# Substitutions in a minibinder against a DUF2653 family protein

The target is a DUF2653 family protein from Heyndrickxia.

Target sequence: METLKLSEQDLINAVCMYVADQHYAYPENVMAVLTYDDDTGYGADVELNGRDLDPLTEPKLIQAIRKYLEEAYSIDPFAVSIRLEIEDQDGMVAYVD

Starting binder sequence: MSERGKKFLVYVFRVVFENEDMQRLILERLGISEEELEALKRRFEELGGSLEFVDEVARSPRGEEIIRIFKRALRLVMRQ

Predicted complex (target, then binder):
Amino acid sequence: METLKLSEQDLINAVCMYVADQHYAYPENVMAVLTYDDDTGYGADVELNGRDLDPLTEPKLIQAIRKYLEEAYSIDPFAVSIRLEIEDQDGMVAYVD
Amino acid sequence: MSERGKKFLVYVFRVVFENEDMQRLILERLGISEEELEALKRRFEELGGSLEFVDEVARSPRGEEIIRIFKRALRLVMRQ
């Protein structure tokens, strides 16, 4: 079974592209920090041009990753499962299979 | 706190301890003394960057504040 691993930078890129698209902006103007909390799950804190935006919830983070998979990897985003993990050396990553 | 939550905190501590600009920000703006920061860094290294370090910090009197400060340092570096 073939599994794709997305790096922390891949996840940050996915978030930046997603937020930029939602706000009709460029991804280069978005700053993102990936987060985890026991009560709210995975997410991302985001800013656009220095202004704080509402954080991404886990469903939105997954949605950003699915869009990124389609755009960057030409993967059908509805044919795969996505698992978020936190690893000692690699930080926050996603496994796609 | 779950094991995944502790892993995230280990990641946060590791990133800060590997980044001198974040450490400087903590000292200048966030209310941890140089002596306290060095003690935390030494203890983190002694415990091998393990979940045990997170447990030790969480049990300390200032643990919640320290965790909040380190998370904030990550966020503030975004703003450069």

Every structure and every effect on binding described here is a computed prediction, not a measurement.

## Trial 1: R4P + M78I

Binder R4, in helix 1, lies against target Y36 and Y42 and hydrogen-bonds to the latter. Binder M78, in helix 5, contacts target M31, A32, V33 and E47. The mutant is predicted to be affinity-reducing, so the starting design remains the running best.

P4 retains only target Y36, and I78 only V33. Both shorter side chains probably cover the surface less well, and proline cannot replace arginine's hydrogen bond.

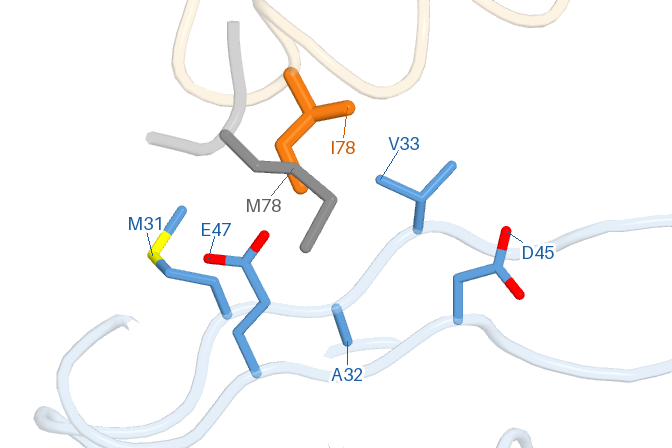
M78I beside target M31, A32, V33, D45 and E47, with the old side chain gray, the new one orange and target residues blue. These views use one predicted model apiece and draw its polar contacts as dashes; the description keeps to bonds found in a majority of the models.

## Trial 2: R4F + Y11I

Phenylalanine replaces binder R4 beside target Y36 and Y42. Isoleucine replaces Y11 of helix 1, which hydrogen-bonds to target E8 and rests against E8 and G91. The variant is predicted to bind far less tightly than the running best and is discarded.

No reliable binding geometry emerges. Both replacements lack side-chain hydrogen bonding, which suggests that hydrophobic bulk is not enough here.

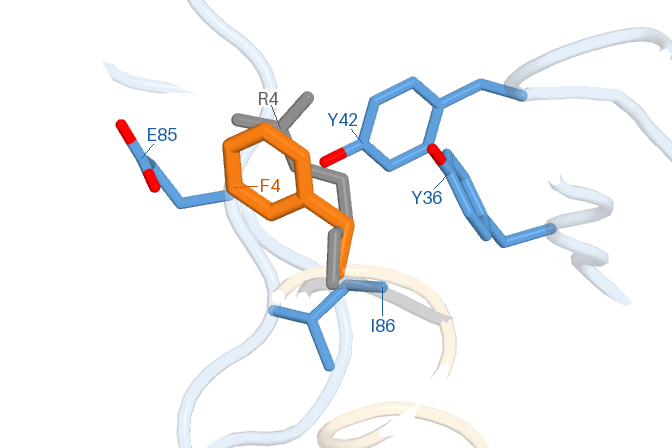
R4F with target Y36, Y42, E85 and I86.

## Trial 3: R4E + L74F + R79D

Binder R4 contacts target Y36 and Y42. In helix 5, L74 touches target V33, while R79 forms salt bridges with target E47 and D52. In the prediction, these substitutions likely disfavor complex formation, and none is kept.

The binder shifts: E4 loses target Y42, F74 stays on V33, and D79 has no lasting partner. Reversing positive charges probably suits this acidic target poorly.

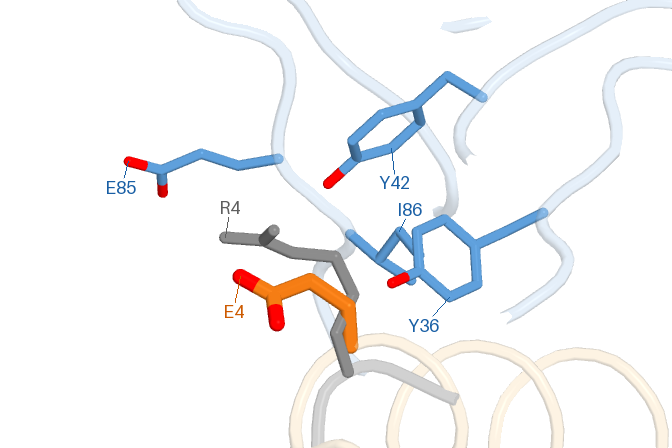
R4E near target Y36, Y42, E85 and I86.

## Trial 4: M22L + L74Y

Binder M22, in helix 2, makes no persistent target contact, whereas L74 rests on target V33. The mutant is classed as affinity-enhancing in the prediction and becomes the running best.

Y74 keeps the V33 contact and adds a hydrogen bond to the backbone of target L34; L22 remains off the interface. Binder R4 gains target I86, while F8 loses its packing against target M92, and R75 against D45. Tyrosine's ability to pair with a strand backbone is the likely benefit, although M22L may contribute.

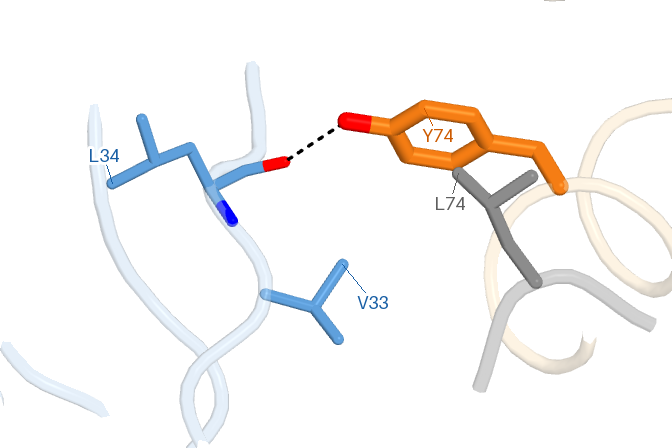
L74Y with target V33 and L34.

## Trial 5: M1Q + Y11F

The binder's terminal M1 only grazes target D38. Binder Y11 contacts target G91 and hydrogen-bonds to E8. The modelled complex holds together less tightly than that of the running best, which stays.

Q1 is as peripheral as methionine. F11 preserves the ring's packing but has no hydroxyl to donate a hydrogen bond to the target's carboxylate, the most plausible cause of the decline.

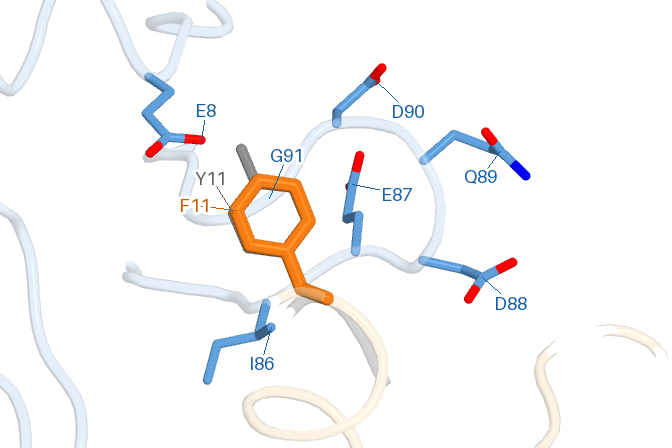
Y11F beside target E8 and the stretch from I86 to G91.

## Trial 6: G5S + F8Q + R75A

In binder helix 1, G5 brushes target Y36 and D38, and F8 nestles against target T35, Y36 and I86. In helix 5, R75 pairs with target D45. The combination is predicted to strongly disfavor complex formation and is dropped.

The binder cannot be placed with confidence. Exchanging a well-packed aromatic ring for a polar amide is a reasonable suspect, though the effects are not separable.

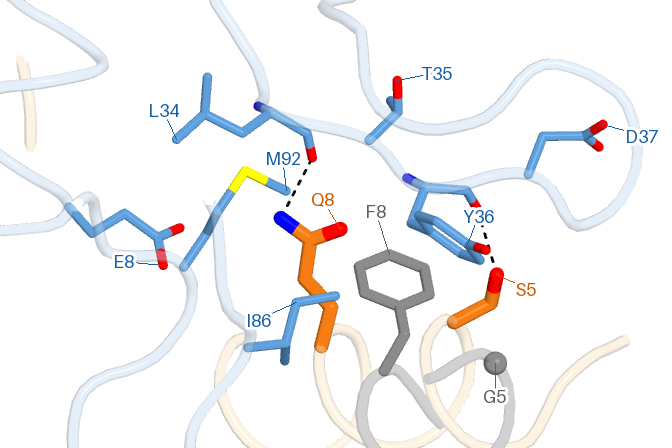
F8Q and G5S with target residues including T35, Y36, D37 and I86.

## Trial 7: G5A + L25V

Binder G5 has only glancing contact with target Y36 and D38, and L25, in helix 2, has no steady target partner. The predicted classification is affinity-enhancing, and both substitutions enter the running best.

A5 now sits against target Y36, and binder R75 regains its packing with target D45. The added methyl may fill a small gap, and alanine generally stabilizes helices relative to glycine. A contribution from L25V cannot be excluded.

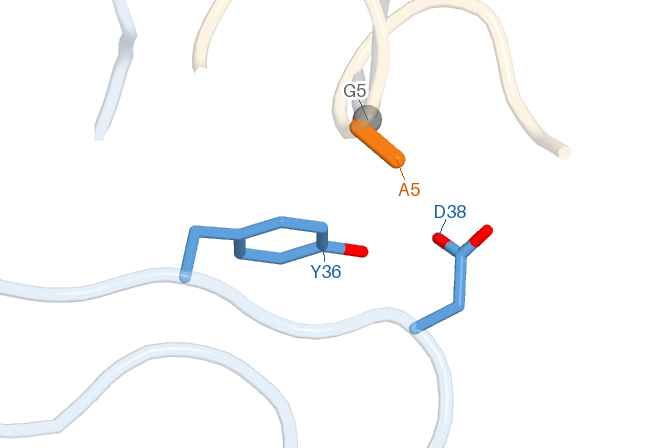
G5A with target Y36 and D38.

## Trial 8: D21E + R29K + L76I

These conservative substitutions fall in a binder loop, helix 2 and helix 5, respectively, at positions without sustained target contact. The variant is computed to bind more tightly than the running best and replaces it.

None of the new residues engages the target either, so the contacts do not explain the gain.

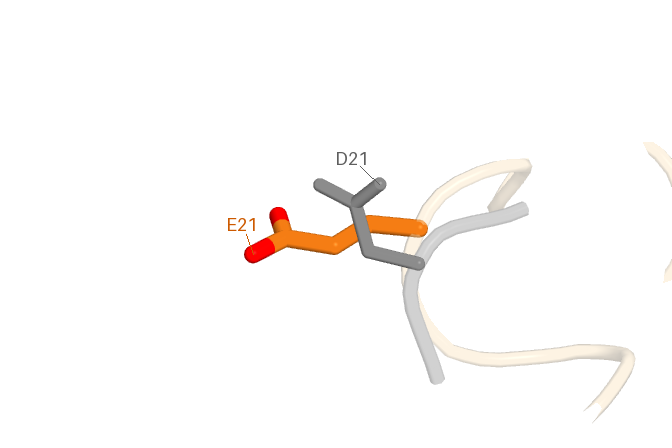
D21E, with no target residue near enough to draw.

## Trial 9: R4Y + F8I

Binder R4 and F8 share target Y36 and I86; R4 also hydrogen-bonds to target Y42, and F8 touches T35. The pair is expected to greatly disfavor complex formation, leaving the running best unchanged.

There is no dependable docked structure. A rigid tyrosine may not follow arginine's path, and branched isoleucine may fit poorly where a flat ring lies.

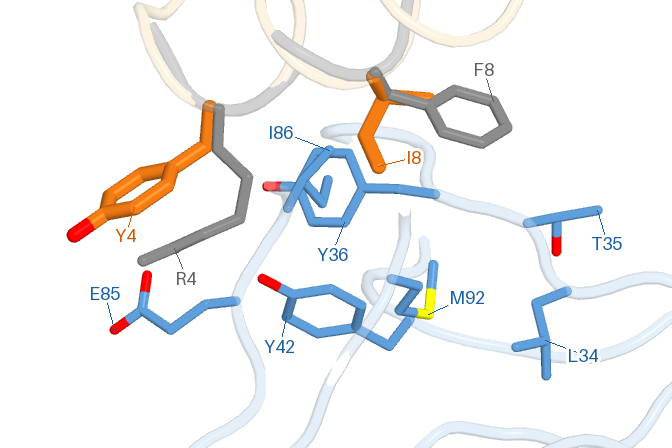
F8I and R4Y, superimposed on the earlier design's pose, with target residues including T35, Y36, Y42 and I86.

## Trial 10: K7L + R14L + M78Y

In binder helix 1, K7 leans on target I86, and R14 engages target D88 through a salt bridge and a backbone hydrogen bond. Binder M78 at this stage touches target V33. The mutant is predicted to be strongly affinity-reducing and is set aside.

Its placement is uncertain. Leucine cannot reproduce arginine's interactions with the acidic target loop, and tyrosine may be too bulky at position 78; either could matter.

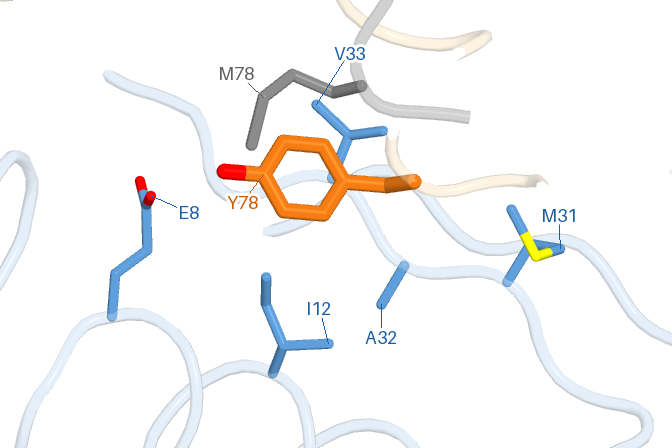
M78Y with target E8, I12, M31, A32 and V33.

## Trial 11: V12I + E64R

Neither binder V12, in helix 1, nor E64, in helix 5, consistently touches the target. The variant is modelled as binding much less tightly than the running best and is not retained.

I12 and R64 also lack target partners, leaving the loss unexplained by contacts. Altered packing or charge balance within the binder is one possibility.

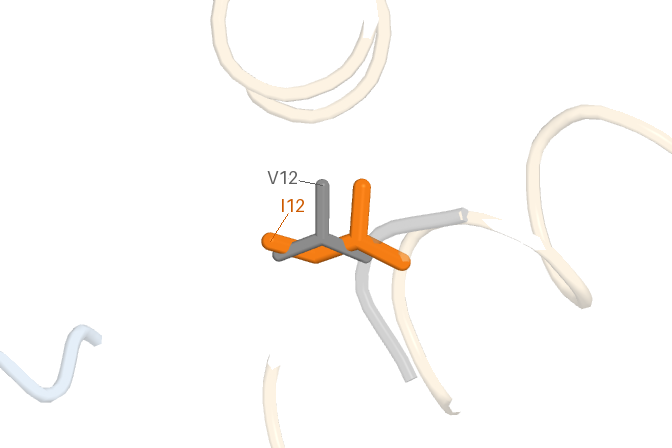
V12I, with no target residue within drawing distance.

## Trial 12: A5K + Y74F

Binder A5 abuts target Y36, while Y74 covers target V33 and hydrogen-bonds to the L34 backbone. As modelled, the substitutions likely disfavor complex formation, and the running best stands.

K5 contacts target Y36 and D38 and gains a salt bridge with D37. F74 retains V33 but loses the backbone bond. That loss may outweigh the new ion pair, or lysine may carry a cost of its own.

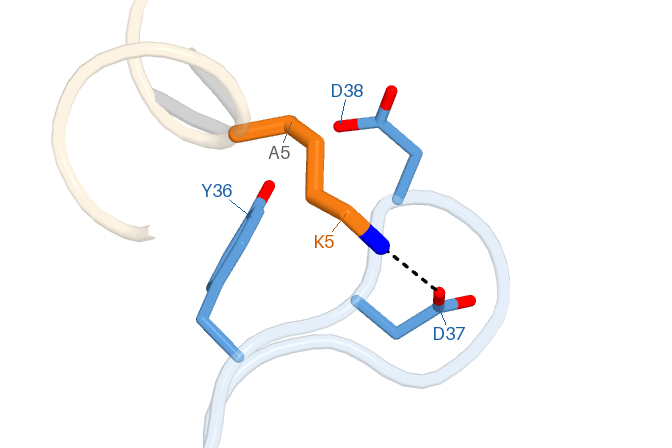
A5K beside target Y36, D37 and D38.

## Trial 13: Y11N + Y74I

Both binder tyrosines combine packing with a hydrogen bond, Y11 to target E8 and Y74 to the target L34 backbone. The computed effect is strongly affinity-reducing, and neither substitution is kept.

N11 gives up target E8 and G91 for a hydrogen bond to the E87 backbone, and I74 holds only V33. Target M31 now meets binder M78 instead of R79. The smaller side chains probably cannot supply packing and polar bonding together.

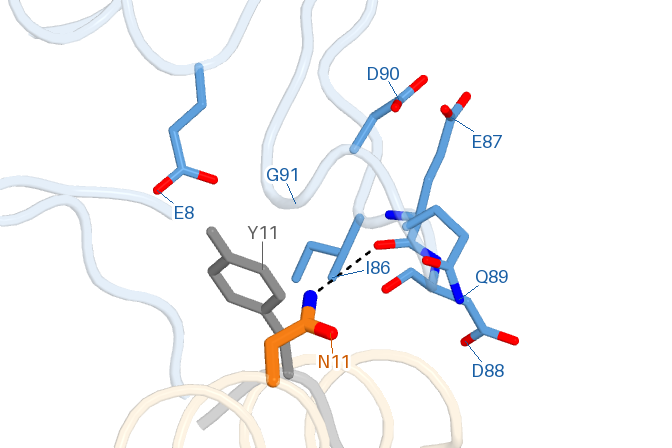
Y11N with target E8 and residues I86 through G91.

## Trial 14: R75N + M78L

Binder R75 lies against target D45 in a salt bridge, and M78 contacts target V33. The predicted complex is far less tight than that of the running best, which is retained.

N75 hydrogen-bonds to target D45, and L78 touches A32 and V33. Elsewhere, binder F8 loses target I86, and R79 loses M31. These wider losses suggest that the binder seats less well, so the missing salt bridge need not be the cause.

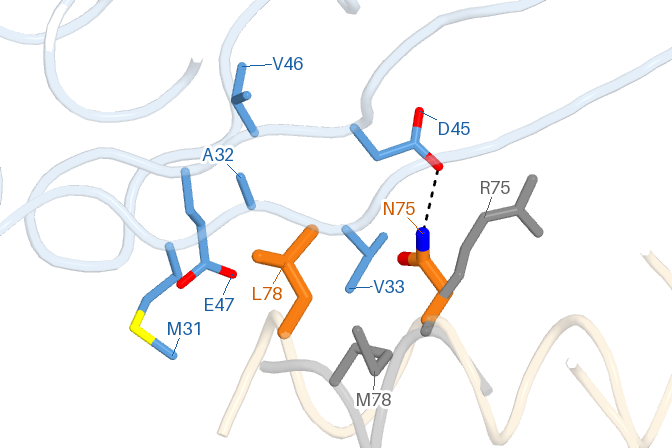
M78L and R75N, with the old binder laid onto the new pose, near target M31 to V33 and D45 to E47.

## Trial 15: F8Y + Y11R

Binder F8 sits among target T35, Y36 and I86, and Y11 spans target E8 and G91. The substitutions are expected to disfavor complex formation and are not adopted.

Y8 keeps the same neighbors, while R11 forms a salt bridge with target E8 and still touches G91. However, binder R14 and Y74 lose their hydrogen bonds to the target backbone, and R79 loses target M31. Locally reasonable chemistry apparently comes at the expense of fit elsewhere.

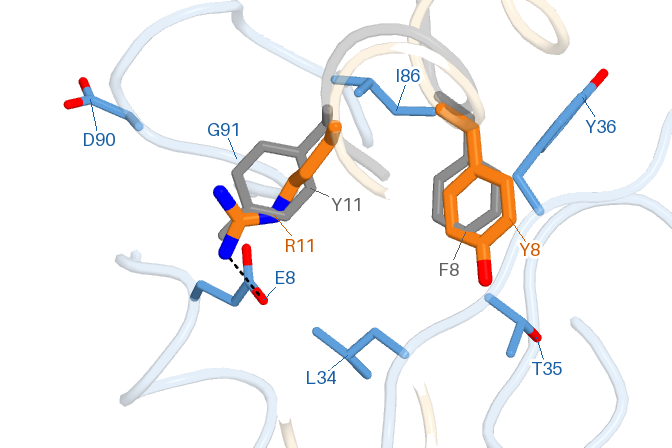
F8Y and Y11R with target residues including E8, T35, Y36, I86 and G91.

## Trial 16: R4A + R14N + R75Y

Binder R4 hydrogen-bonds to target Y42 and contacts Y36 and I86; R14 and R75 pair with target D88 and D45. The mutant's predicted class is strongly affinity-reducing, so the running best is unchanged.

A4 reaches only target Y36, N14 keeps the D88 backbone bond without the salt bridge, and Y75 moves to V33 and T35. Binder V10 and Y11 gain target D88 and Q89, respectively, while R79 loses M31. The new packing probably cannot offset the lost reach and positive charge.

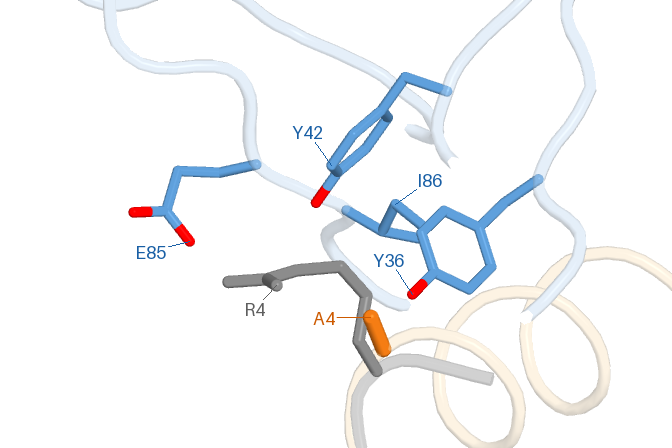
R4A with target Y36, Y42, E85 and I86.

## Trial 17: S2D + A5E + Y11E

Binder S2, in the opening loop, hydrogen-bonds to target D38 through both backbone and side chain. A5 touches target Y36, and Y11 bonds to target E8. The combination is computed to heavily disfavor complex formation and is discarded.

No trustworthy arrangement of the complex results. The added carboxylates plausibly repel target E8, D37 and D38.

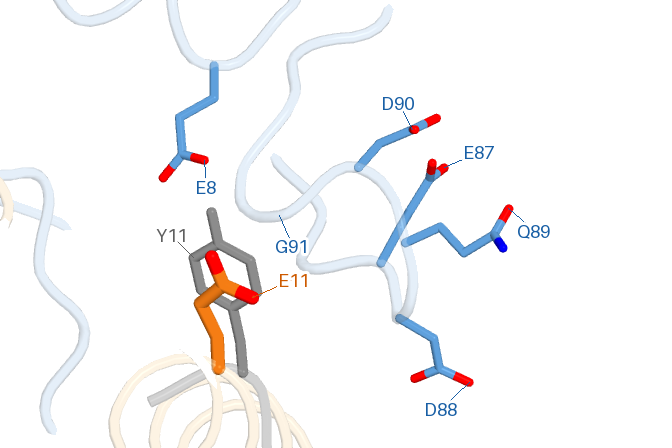
Y11E near target E8 and the loop from E87 to G91.

## Trial 18: S2A + A5K + Y74W

Binder S2 bonds to target D38, A5 meets target Y36, and Y74 engages target V33 and L34. The variant is predicted to bind much more weakly than the running best, which stays.

Its position on the target is unresolved. Since A5K still permits a defined complex in trial 12, the missing serine hydroxyl, the larger tryptophan or their combination with lysine may be responsible.

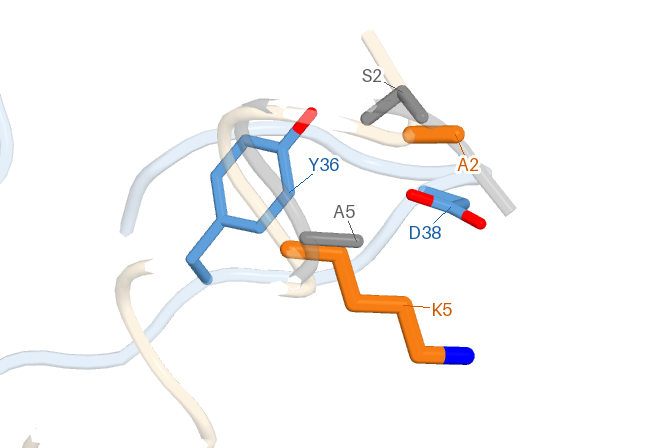
A5K and S2A with target Y36 and D38.

## Trial 19: M1Y + R75S

Binder M1 skims target D38, and R75 forms its salt bridge with target D45. In the prediction, the pair likely leaves complex formation about unaffected, and the running best is kept.

Y1 remains marginal, and S75 gives up D45 and merely brushes target V33. That salt bridge therefore appears dispensable, perhaps because pairing the charges barely repays their loss of water, although compensation by M1Y is possible.

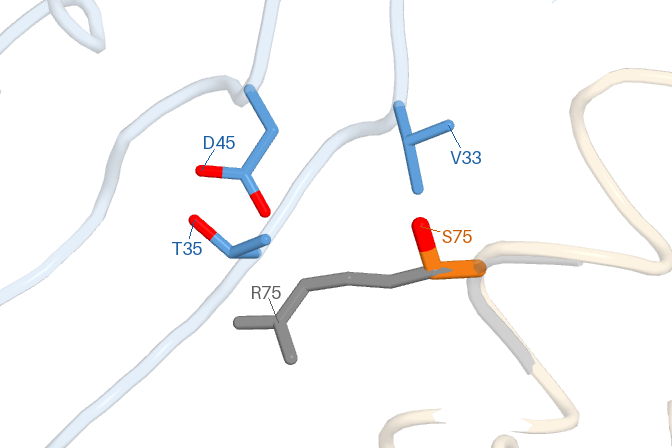
R75S with target V33, T35 and D45.

## The resulting design

The overall best is the design from trial 8, carrying G5A + D21E + M22L + L25V + R29K + L74Y + L76I. Its interface is confidently modelled, and its predicted binding is far better than that of the starting design.

Final binder sequence: MSERAKKFLVYVFRVVFENEELQRVILEKLGISEEELEALKRRFEELGGSLEFVDEVARSPRGEEIIRIFKRAYRIVMRQ

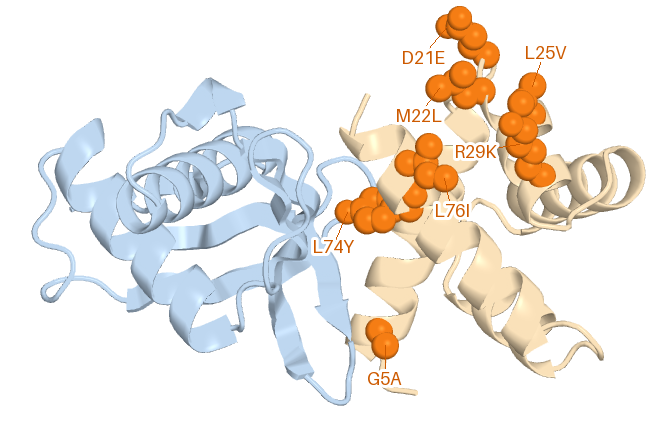
The whole final complex, with the target pale blue, the binder pale orange and side chains that differ from the start as orange spheres.

## What this target wants from a binder

The predictions favor an interface carried by binder helices 1 and 5, with side chains that combine packing and hydrogen bonding. Because substitutions come in groups, individual preferences are inferences.

In and just before helix 1, they favor serine at position 2 for target D38, arginine at 4 for target Y36, Y42 and I86, and a small alanine at 5. Phenylalanine at 8 suits target T35, Y36 and I86, and tyrosine at 11 offers its hydroxyl to target E8. Binder K7 and R14 supply positive side chains at target I86 and D88.

In helix 5, they favor tyrosine at 74, reaching across target V33 to the L34 backbone, flexible methionine at 78, and arginine at 79 for target E47 and D52. Position 75 appears to tolerate serine.

The predictions argue against placing acidic residues opposite this acidic surface, removing the hydroxyls of binder Y11 and Y74, or reshaping binder R4 and F8. A new salt bridge does not guarantee a predicted gain, and substitutions away from the interface can move the computed affinity in either direction.